Mutating a nanobody against Cmr5

The target was the CRISPR type III-B/RAMP module-associated protein Cmr5.

Target sequence: MSKLAELFENEAIKDFGKALRRALRIGEDYSSLVELEYVESKEQFVEAIKRFLRRYETLAKKGYKGKPLTRPKETSLVELMRLVDEYGVKLVRSALISYTLVKGGEENE

Starting nanobody, numbered sequentially along the chain: QVQLQESGGGLVQAGGSLRLSCAASGNIDDIAVIGWYRQAPGKERELVASIFSFWRSNYADSVKGRFTISRDNAKNTVYLQMNSLKPEDTAVYYCAALRYINLKSVRPSPDEIDYWGQGTQVTVSS

In silico complex, binder last:
Amino acid sequence: MSKLAELFENEAIKDFGKALRRALRIGEDYSSLVELEYVESKEQFVEAIKRFLRRYETLAKKGYKGKPLTRPKETSLVELMRLVDEYGVKLVRSALISYTLVKGGEENE
Amino acid sequence: QVQLQESGGGLVQAGGSLRLSCAASGNIDDIAVIGWYRQAPGKERELVASIFSFWRSNYADSVKGRFTISRDNAKNTVYLQMNSLKPEDTAVYYCAALRYINLKSVRPSPDEIDYWGQGTQVTVSS
């Protein structure tokens, strides 16, 4: 199994990928994906995630169809930092972006 | 660079309450977790309560239901409300902060912490 395929099965990638997808579809948060696309260091990855979480908190409080949005777990944030250390920032960002876009396309209607 | 200043410690009788404050300054946007650790005489420093930027709080089992951690973002201050205090809560309480970039566990050990306050003594008499 390729390293990218392994990352696709990781629960933290799924958790943040789903949050990014909700932010994109409900909140039109294209900025988070653009920012992730350009990260090249752990410091830049951290800054992109910080900005995403700040935007997401505002969106999650507003909610959708009368319900607050599910927030990514703290355990997932911890795991993302570990994955960046293990796999490097480029693979982790690619997994997050691809999960956000591909899983959204994979949803059967 | 982050500075942490604790206040609110003191002597209180069992069953009483205290509120600890931790004022944070500097590059506080870098902080993923801020919280309280305590060290009783002869014991290792242990996590008491922590709060992630916008996520729910975490508590040690021994303080659940009695202690509440909260944050005032306008004042960059974190509070620990300690109710129903017991002699076993006697310890030096430290404010602690951990950056996003160094985040490695859900319950950071003391040696993972980036910034410590000076500590404030809490003494609960029987």
């Amino acid at each position: 199994m390729s390293k990218l395929a392994e990352l696709f099965e990781n629960e933290a990638i799924k958790d943040f990928g789903k949050a990014l997808r909700r932010a994109l579809r409900i909140g039109e948060d294209y900025s988070s994906l653009v920012e992730l696309e350009y990260v090249e260091s752990k410091e830049q990855f951290v800054e992109a995630i910080k900005r995403f979480l700040r935007r997401y908190e505002t969106l999650a409080k507003k909610g959708y169809k009368g319900k607050p949005l599910t927030r990514p777990k703290e355990t997932s944030l911890v795991e993302l930092m570990r994955l960046v250390d293990e796999y490097g920032v480029k693979l982790v960002r690619s997994a997050l972006i691809s999960y956000t876009l591909v899983k959204g396309g994979e949803e059967n209607e | 660079q982050v500075q942490l200043q604790e206040s609110g410690g003191g002597l209180v009788q069992a069953g009483g309450s205290l509120r600890l404050s931790c004022a944070a300054s500097g590059n506080i946007d870098d902080i993923a977790v801020i919280g309280w650790y305590r060290q009783a005489p002869g014991k290792e420093r242990e996590l008491v309560a922590s709060i992630f930027s916008f996520w729910r709080s975490n508590y040690a089992d021994s303080v659940k239901g009695r202690f509440t951690i909260s944050r005032d973002n306008a004042k960059n201050t974190v509070y620990l409300q300690m109710n129903s205090l017991k002699p076993e809560d006697t310890a030096v309480y430290y404010c602690a902060a951990l950056r996003y970039i160094n985040l490695k566990s859900v319950r950071p050990s003391p040696d993972e912490i980036d910034y410590w306050g000076q500590g404030t003594q809490v003494t609960v008499s029987s």

All structures and binding effects described here were computed rather than measured.

The first step was Asp30→Asn, in the binder's CDR1. The aspartate formed a salt bridge with the target's Lys50 but also lay near the like charge of its Glu47. Grafting this mutation onto the starting design loosened its predicted grip. Asn30 made a hydrogen bond to Lys50, and giving up the ion pair probably cost more than removing the repulsion saved. The starting design remained the current lead.

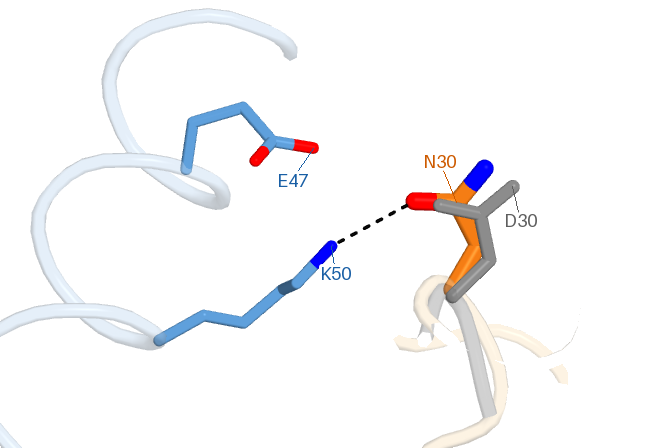
Asp30→Asn beside Glu47 and Lys50, with the old side chain gray, the new one orange and target residues blue. Dashes in these pictures mark polar contacts in a single prediction; some don't hold up in repeat predictions, and the text doesn't count them.

Val33→Ile altered a CDR1 residue that had no steady contact with Cmr5. The model indicated improved binding, and the variant became the current lead. Ile33 made no steady contact either, but the binder's Leu103 now packed against the target's Met81. The extra carbon may have acted indirectly, by adjusting how the loops sat together.

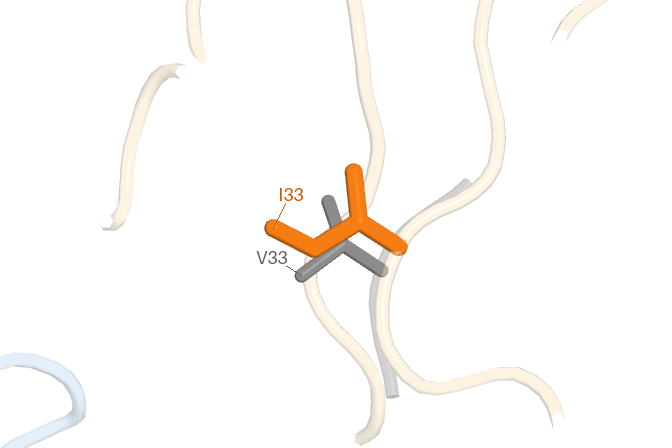
Val33→Ile, with no target residue near enough to be drawn.

Asn58→Lys changed a CDR2 residue that also lacked a steady partner. With it in place, the binder was predicted to outbind the current lead, and the mutation was kept. Lys58 formed a salt bridge with the target's Glu74. The binder's Arg56 lost its own bridge to that glutamate, and its Phe52 lost contact with the target's Val78. Position 58 was perhaps the better place from which to supply a positive charge.

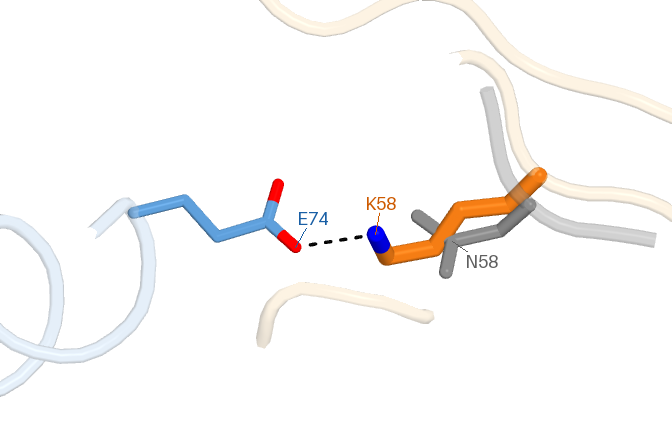
Asn58→Lys with the target's Glu74.

Tyr100→Met replaced a CDR3 ring that lay against the target's Val46, Lys50 and Leu77. Carrying it, the binder was expected to attach far less firmly, and tyrosine stayed. Met100 reached Val46 and Leu77 but not Lys50. The binder's Ile101 picked up Val46, while its Trp55 lost the target's Leu53. A narrow, flexible chain apparently could not replace a broad ring spanning both hydrophobic residues and the lysine.

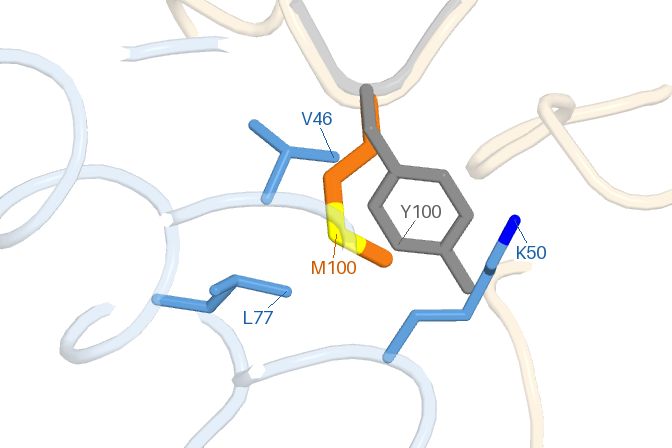
Tyr100→Met among the target's Val46, Lys50 and Leu77.

Next came Ile101→Trp. The isoleucine packed on the target's Lys42 and Glu43, and its backbone was hydrogen-bonded to Lys42. After the mutation, modelled binding was looser, so it was dropped. Trp101 kept the same contacts, which left the loss unexplained, although the added bulk had evidently found no new partner.

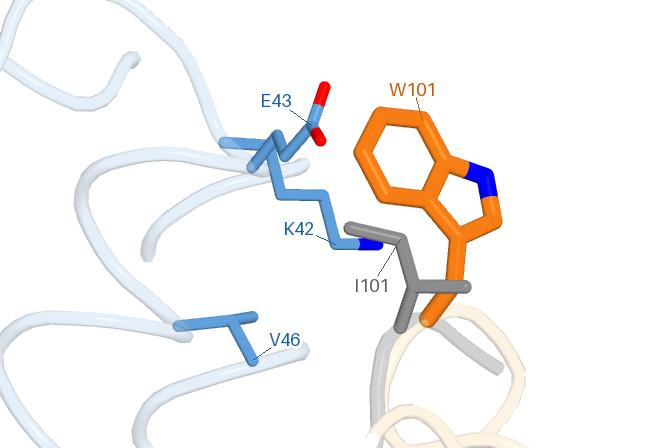
Ile101→Trp with the target's Lys42, Glu43 and Val46.

Phe54→Tyr added a hydroxyl to a CDR2 ring that rested on the target's Leu53, Glu57 and Arg71. Introducing it left the computed grip about unchanged, and the current lead stood. Tyr54 retained Leu53 and Glu57 but not Arg71. The shared six-membered ring seemed to do the work, with the hydroxyl tolerated but unrewarded.

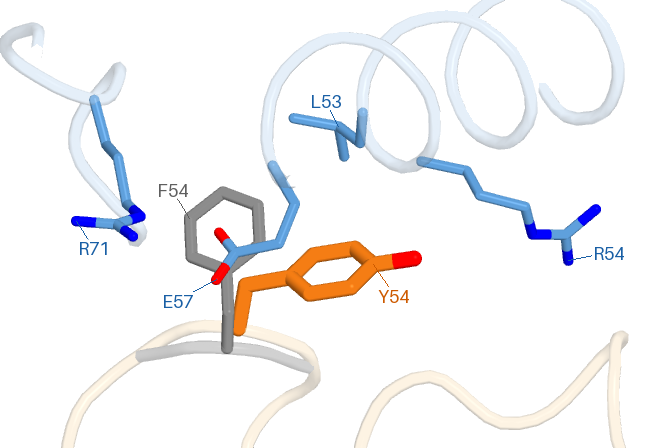
Phe54→Tyr near the target's Leu53, Arg54, Glu57 and Arg71.

Lys104→Leu exchanged a CDR3 residue that only grazed the target's Val78. The prediction was impaired binding, and lysine was retained. Leu104 made equally slight contact, so the contacts offered no explanation. Placing a hydrophobic group near a valine had not created any real packing.

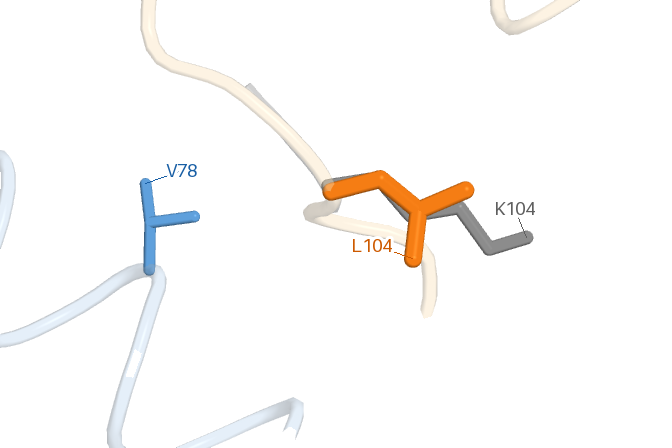
Lys104→Leu beside the target's Val78.

Leu103→Asn changed the neighboring residue, which nestled against the target's Leu77, Val78 and Met81. With asparagine there, the modelled binder fell far short of the current lead and was set aside. No reliable bound arrangement emerged. The two side chains are similar in size, so the likely problem was a polar amide facing a hydrophobic patch that could not satisfy its hydrogen bonds.

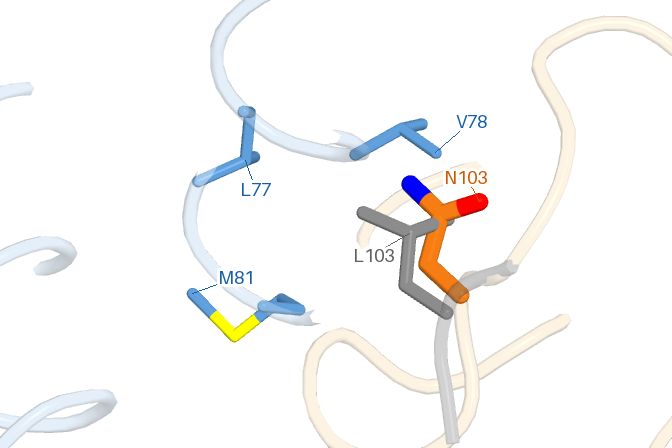
Leu103→Asn with the target's Leu77, Val78 and Met81.

The next step combined Phe52→Met + Trp55→Phe + Arg56→Gly in CDR2. Phe52 packed on the target's Glu74 and Leu77. Trp55 covered its Leu53, Pro72, Lys73, Glu74 and Leu77 and donated a hydrogen bond to the Pro72 backbone, whereas Arg56 had no steady contact. Carrying all three mutations, the binder was predicted to attach more firmly, and it became the current lead.

Met52 kept its predecessor's partners, Phe55 kept all but Pro72, and Gly56 made no steady contact. The binder's Phe54 traded the target's Arg71 for Lys50 and Arg54, and its Asp30 lost the salt bridge to Lys50. A smaller ring beside a flexible glycine may have let the loop settle better, but this step could not single out any one mutation.

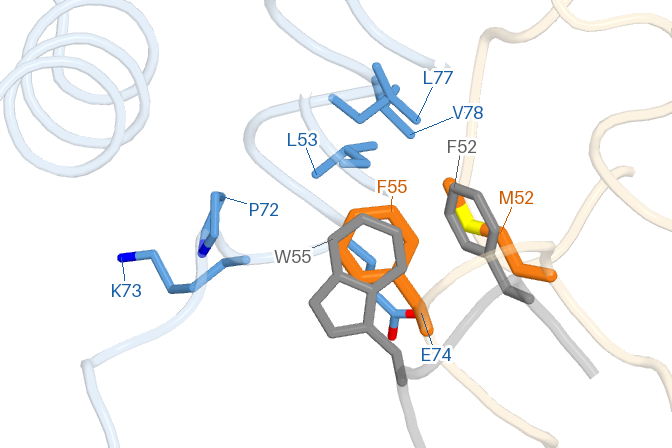
Trp55→Phe and Phe52→Met with the target's Leu53, Pro72, Lys73, Glu74, Leu77 and Val78.

Met52→Leu + Phe55→Leu + Ile101→Glu followed. Met52 and Phe55 shared the target's Glu74 and Leu77, Phe55 also touched its Leu53 and Lys73, and Ile101 lay on its Lys42 and Glu43. After these mutations, predicted binding was looser, and none was kept.

Leu52 held the same partners, while Leu55 gained Pro72 but lost Leu53 and Lys73. Glu101 kept the backbone bond and packed on Val46 instead, forming no salt bridge with Lys42. The binder's Phe54 left the target's Lys50 and Arg54 for its Tyr56 and a backbone hydrogen bond to Arg71. Asp30 regained its bridge, and Leu103 lost Met81. The rearranged packing may have been poorer overall, though the blame could not be apportioned.

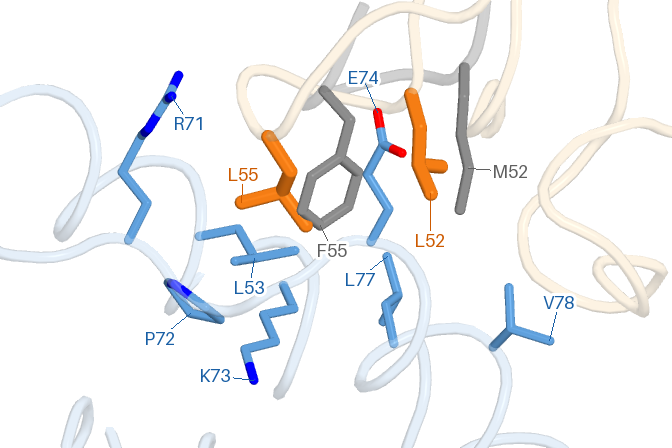
Phe55→Leu and Met52→Leu near the target's Leu53, Pro72, Lys73, Glu74 and Leu77.

Lys104→Gly removed the side chain that brushed the target's Val78. Grafting it onto the current lead greatly loosened the predicted grip, and it was discarded. The model could not place the binder with confidence. Since leucine had also fared worse here, lysine may have supported the shape or solvent exposure of CDR3, with glycine additionally making the backbone too mobile.

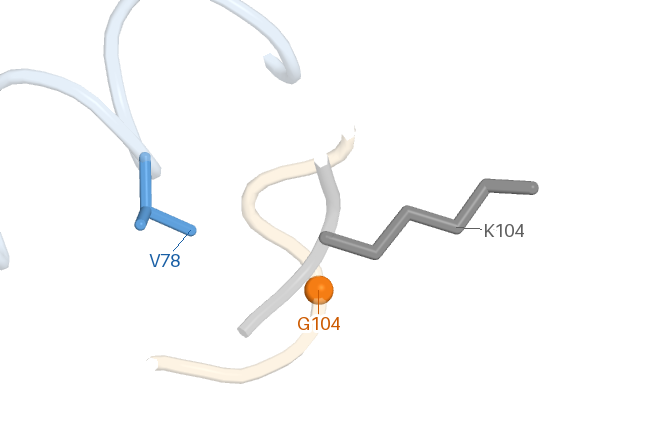
Lys104→Gly, overlaid on the earlier design's pose, beside the target's Val78.

Phe55→Trp + Tyr100→Gln + Leu103→Ile altered three residues that converged on the target's Leu77. Phe55 also met its Leu53, Lys73 and Glu74, Tyr100 its Val46 and Lys50, and Leu103 its Val78 and Met81. The model reported severely impaired binding, and the current lead stood. With no trustworthy complex, new contacts could not be read. Losing the ring at 100 was a plausible cause, given the methionine result, but the other mutations may have contributed.

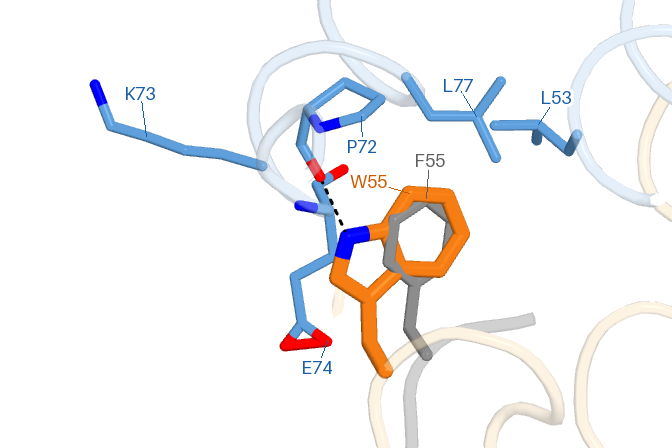
Phe55→Trp with the target's Leu53, Pro72, Lys73, Glu74 and Leu77.

Phe54→Gln revisited the binder ring that now lay across the target's Lys50, Leu53 and Arg54. With glutamine in place, the binder was predicted to underperform the current lead, and it was not adopted. Gln54 made only glancing contact with Leu53 and Arg54, and the binder's Leu103 lost Met81. The site seemed to prefer a flat nonpolar face, which can cover a leucine and the carbon stems of basic residues.

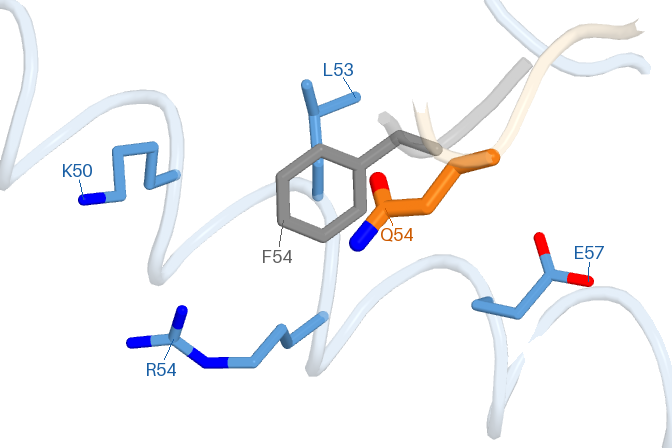
Phe54→Gln with the target's Lys50, Leu53, Arg54 and Glu57.

Phe54→Asp put a negative charge in place of the same ring, next to the target's Lys50 and Arg54. Carrying it, the binder was expected to attach much less firmly, and phenylalanine stayed. The nanobody docked differently, with Asp54 packing against the target's Arg51 and forming a salt bridge to it. One ion pair apparently could not make up for the lost ring and the original arrangement.

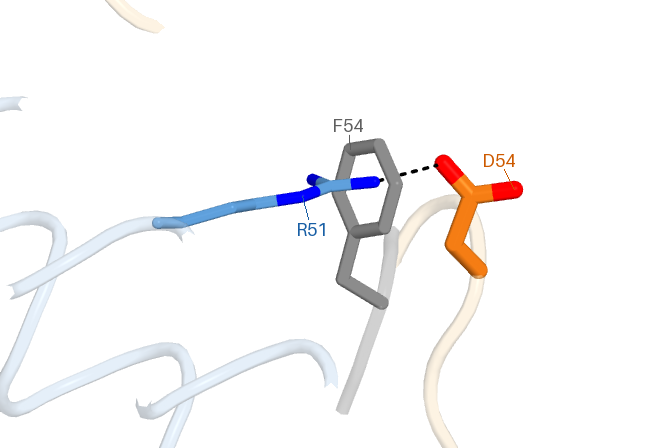
Phe54→Asp with the target's Arg51, the old binder overlaid on the variant's pose.

Phe54→Trp enlarged the ring resting on the target's Lys50, Leu53 and Arg54. After this mutation, the binder was modelled as binding more loosely, and it was passed over. Trp54 touched Leu53, Arg54 and Glu57 but no longer Lys50. Aromatic character alone thus seemed insufficient, and a single ring probably fitted better than the wider indole.

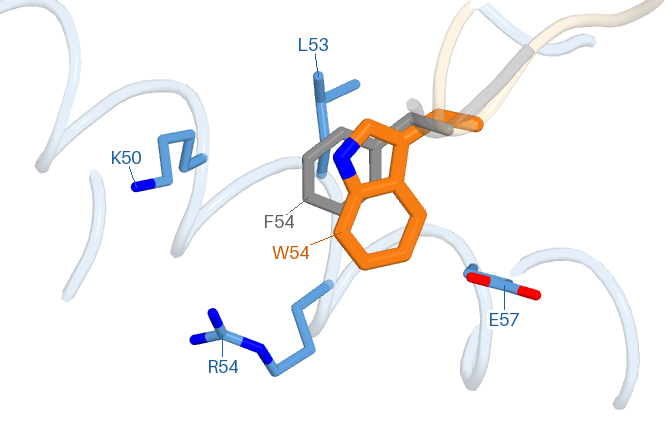
Phe54→Trp with the target's Lys50, Leu53, Arg54 and Glu57.

Met52→Phe restored the original residue where methionine packed on the target's Glu74 and Leu77. The reversion left the predicted grip about the same, and the current lead kept Met52. Phe52 added contact with the target's Val78, while the binder's Phe55 lost Leu53. This suggested that the earlier CDR2 gain had come mainly from Trp55→Phe, Arg56→Gly or both.

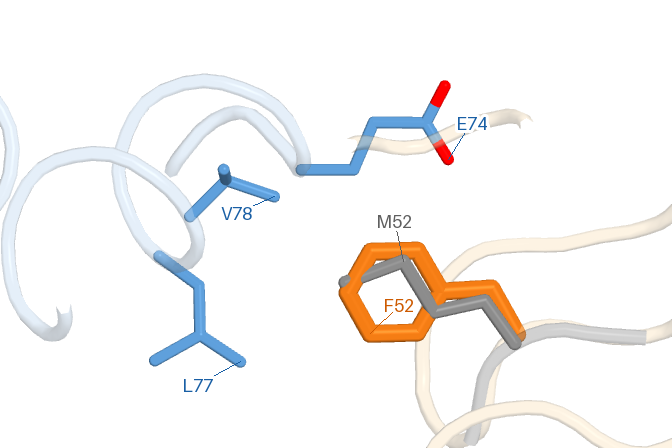
Met52→Phe with the target's Glu74, Leu77 and Val78.

Asp29→Asn + Ser105→Asp + Val106→Asn spanned CDR1 and CDR3. The backbone of Asp29 was hydrogen-bonded to the target's Lys50, Ser105 skimmed its Val78, and Val106 packed on its Glu74 and Thr75. The calculation pointed to impaired binding, and the set was dropped. Asn29 kept the backbone bond, Asp105 still only skimmed Val78, and Asn106 exchanged packing for a hydrogen bond to Glu74. Lost packing or less suitable charges could have been responsible, but the effects were not separated.

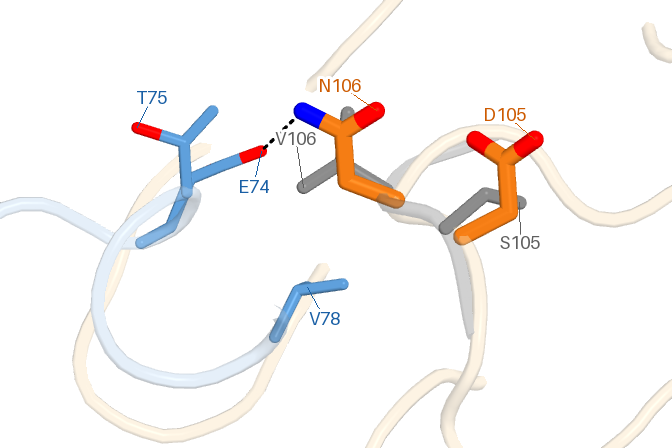
Val106→Asn and Ser105→Asp with the target's Glu74, Thr75 and Val78.

Ile101→Trp was tried again, now alongside the remodelled CDR2. Isoleucine still packed on the target's Lys42 and Glu43 and made the backbone bond to Lys42. With tryptophan in place, the binder was predicted to underperform the current lead, which was retained. The contacts were again unchanged and gave no reason, but the preference for isoleucine had held in two backgrounds.

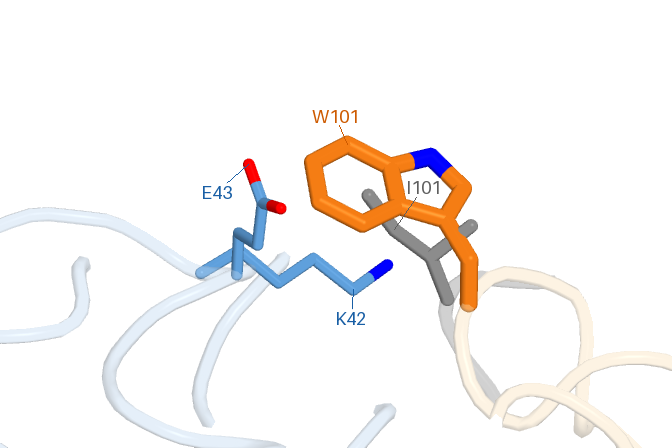
Ile101→Trp with the target's Lys42 and Glu43.

The best design overall carried Val33→Ile + Phe52→Met + Trp55→Phe + Arg56→Gly + Asn58→Lys. It was predicted to bind far better than the starting nanobody, with a confidently modelled interface.

Final sequence: QVQLQESGGGLVQAGGSLRLSCAASGNIDDIAIIGWYRQAPGKERELVASIMSFFGSKYADSVKGRFTISRDNAKNTVYLQMNSLKPEDTAVYYCAALRYINLKSVRPSPDEIDYWGQGTQVTVSS

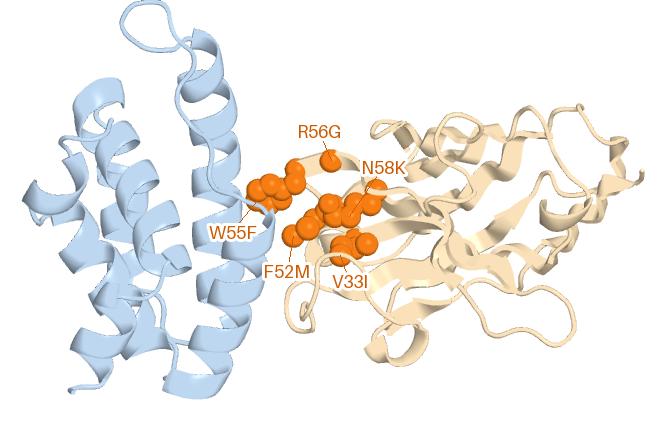
The final complex, with the target pale blue, the binder pale orange and the side chains that differ from the start as orange spheres.

The predictions favored a binder that covered the hydrophobic helical surface around the target's Leu77. In CDR3, this meant an aromatic Tyr100 across the target's Val46, Lys50 and Leu77, and a nonpolar Leu103 against its Leu77, Val78 and Met81. Ile101 and Val106 added compact packing on either side. In CDR2, the predictions favored a single aromatic ring at 54 over the target's Leu53, accepted methionine or phenylalanine at 52, and preferred Phe55 with Gly56, a pair whose effects were never separated. Lys58 supplied a positive charge for the target's Glu74. Aspartate at 30 was preferred to asparagine, although its salt bridge was absent from the final model.

The changes to avoid, on these predictions, were polar side chains at binder positions 54 and 103, loss of the ring at 100, and tryptophan at 54 or 101. Ile33 and Lys104 were also worth keeping, even though they made little or no direct contact with Cmr5.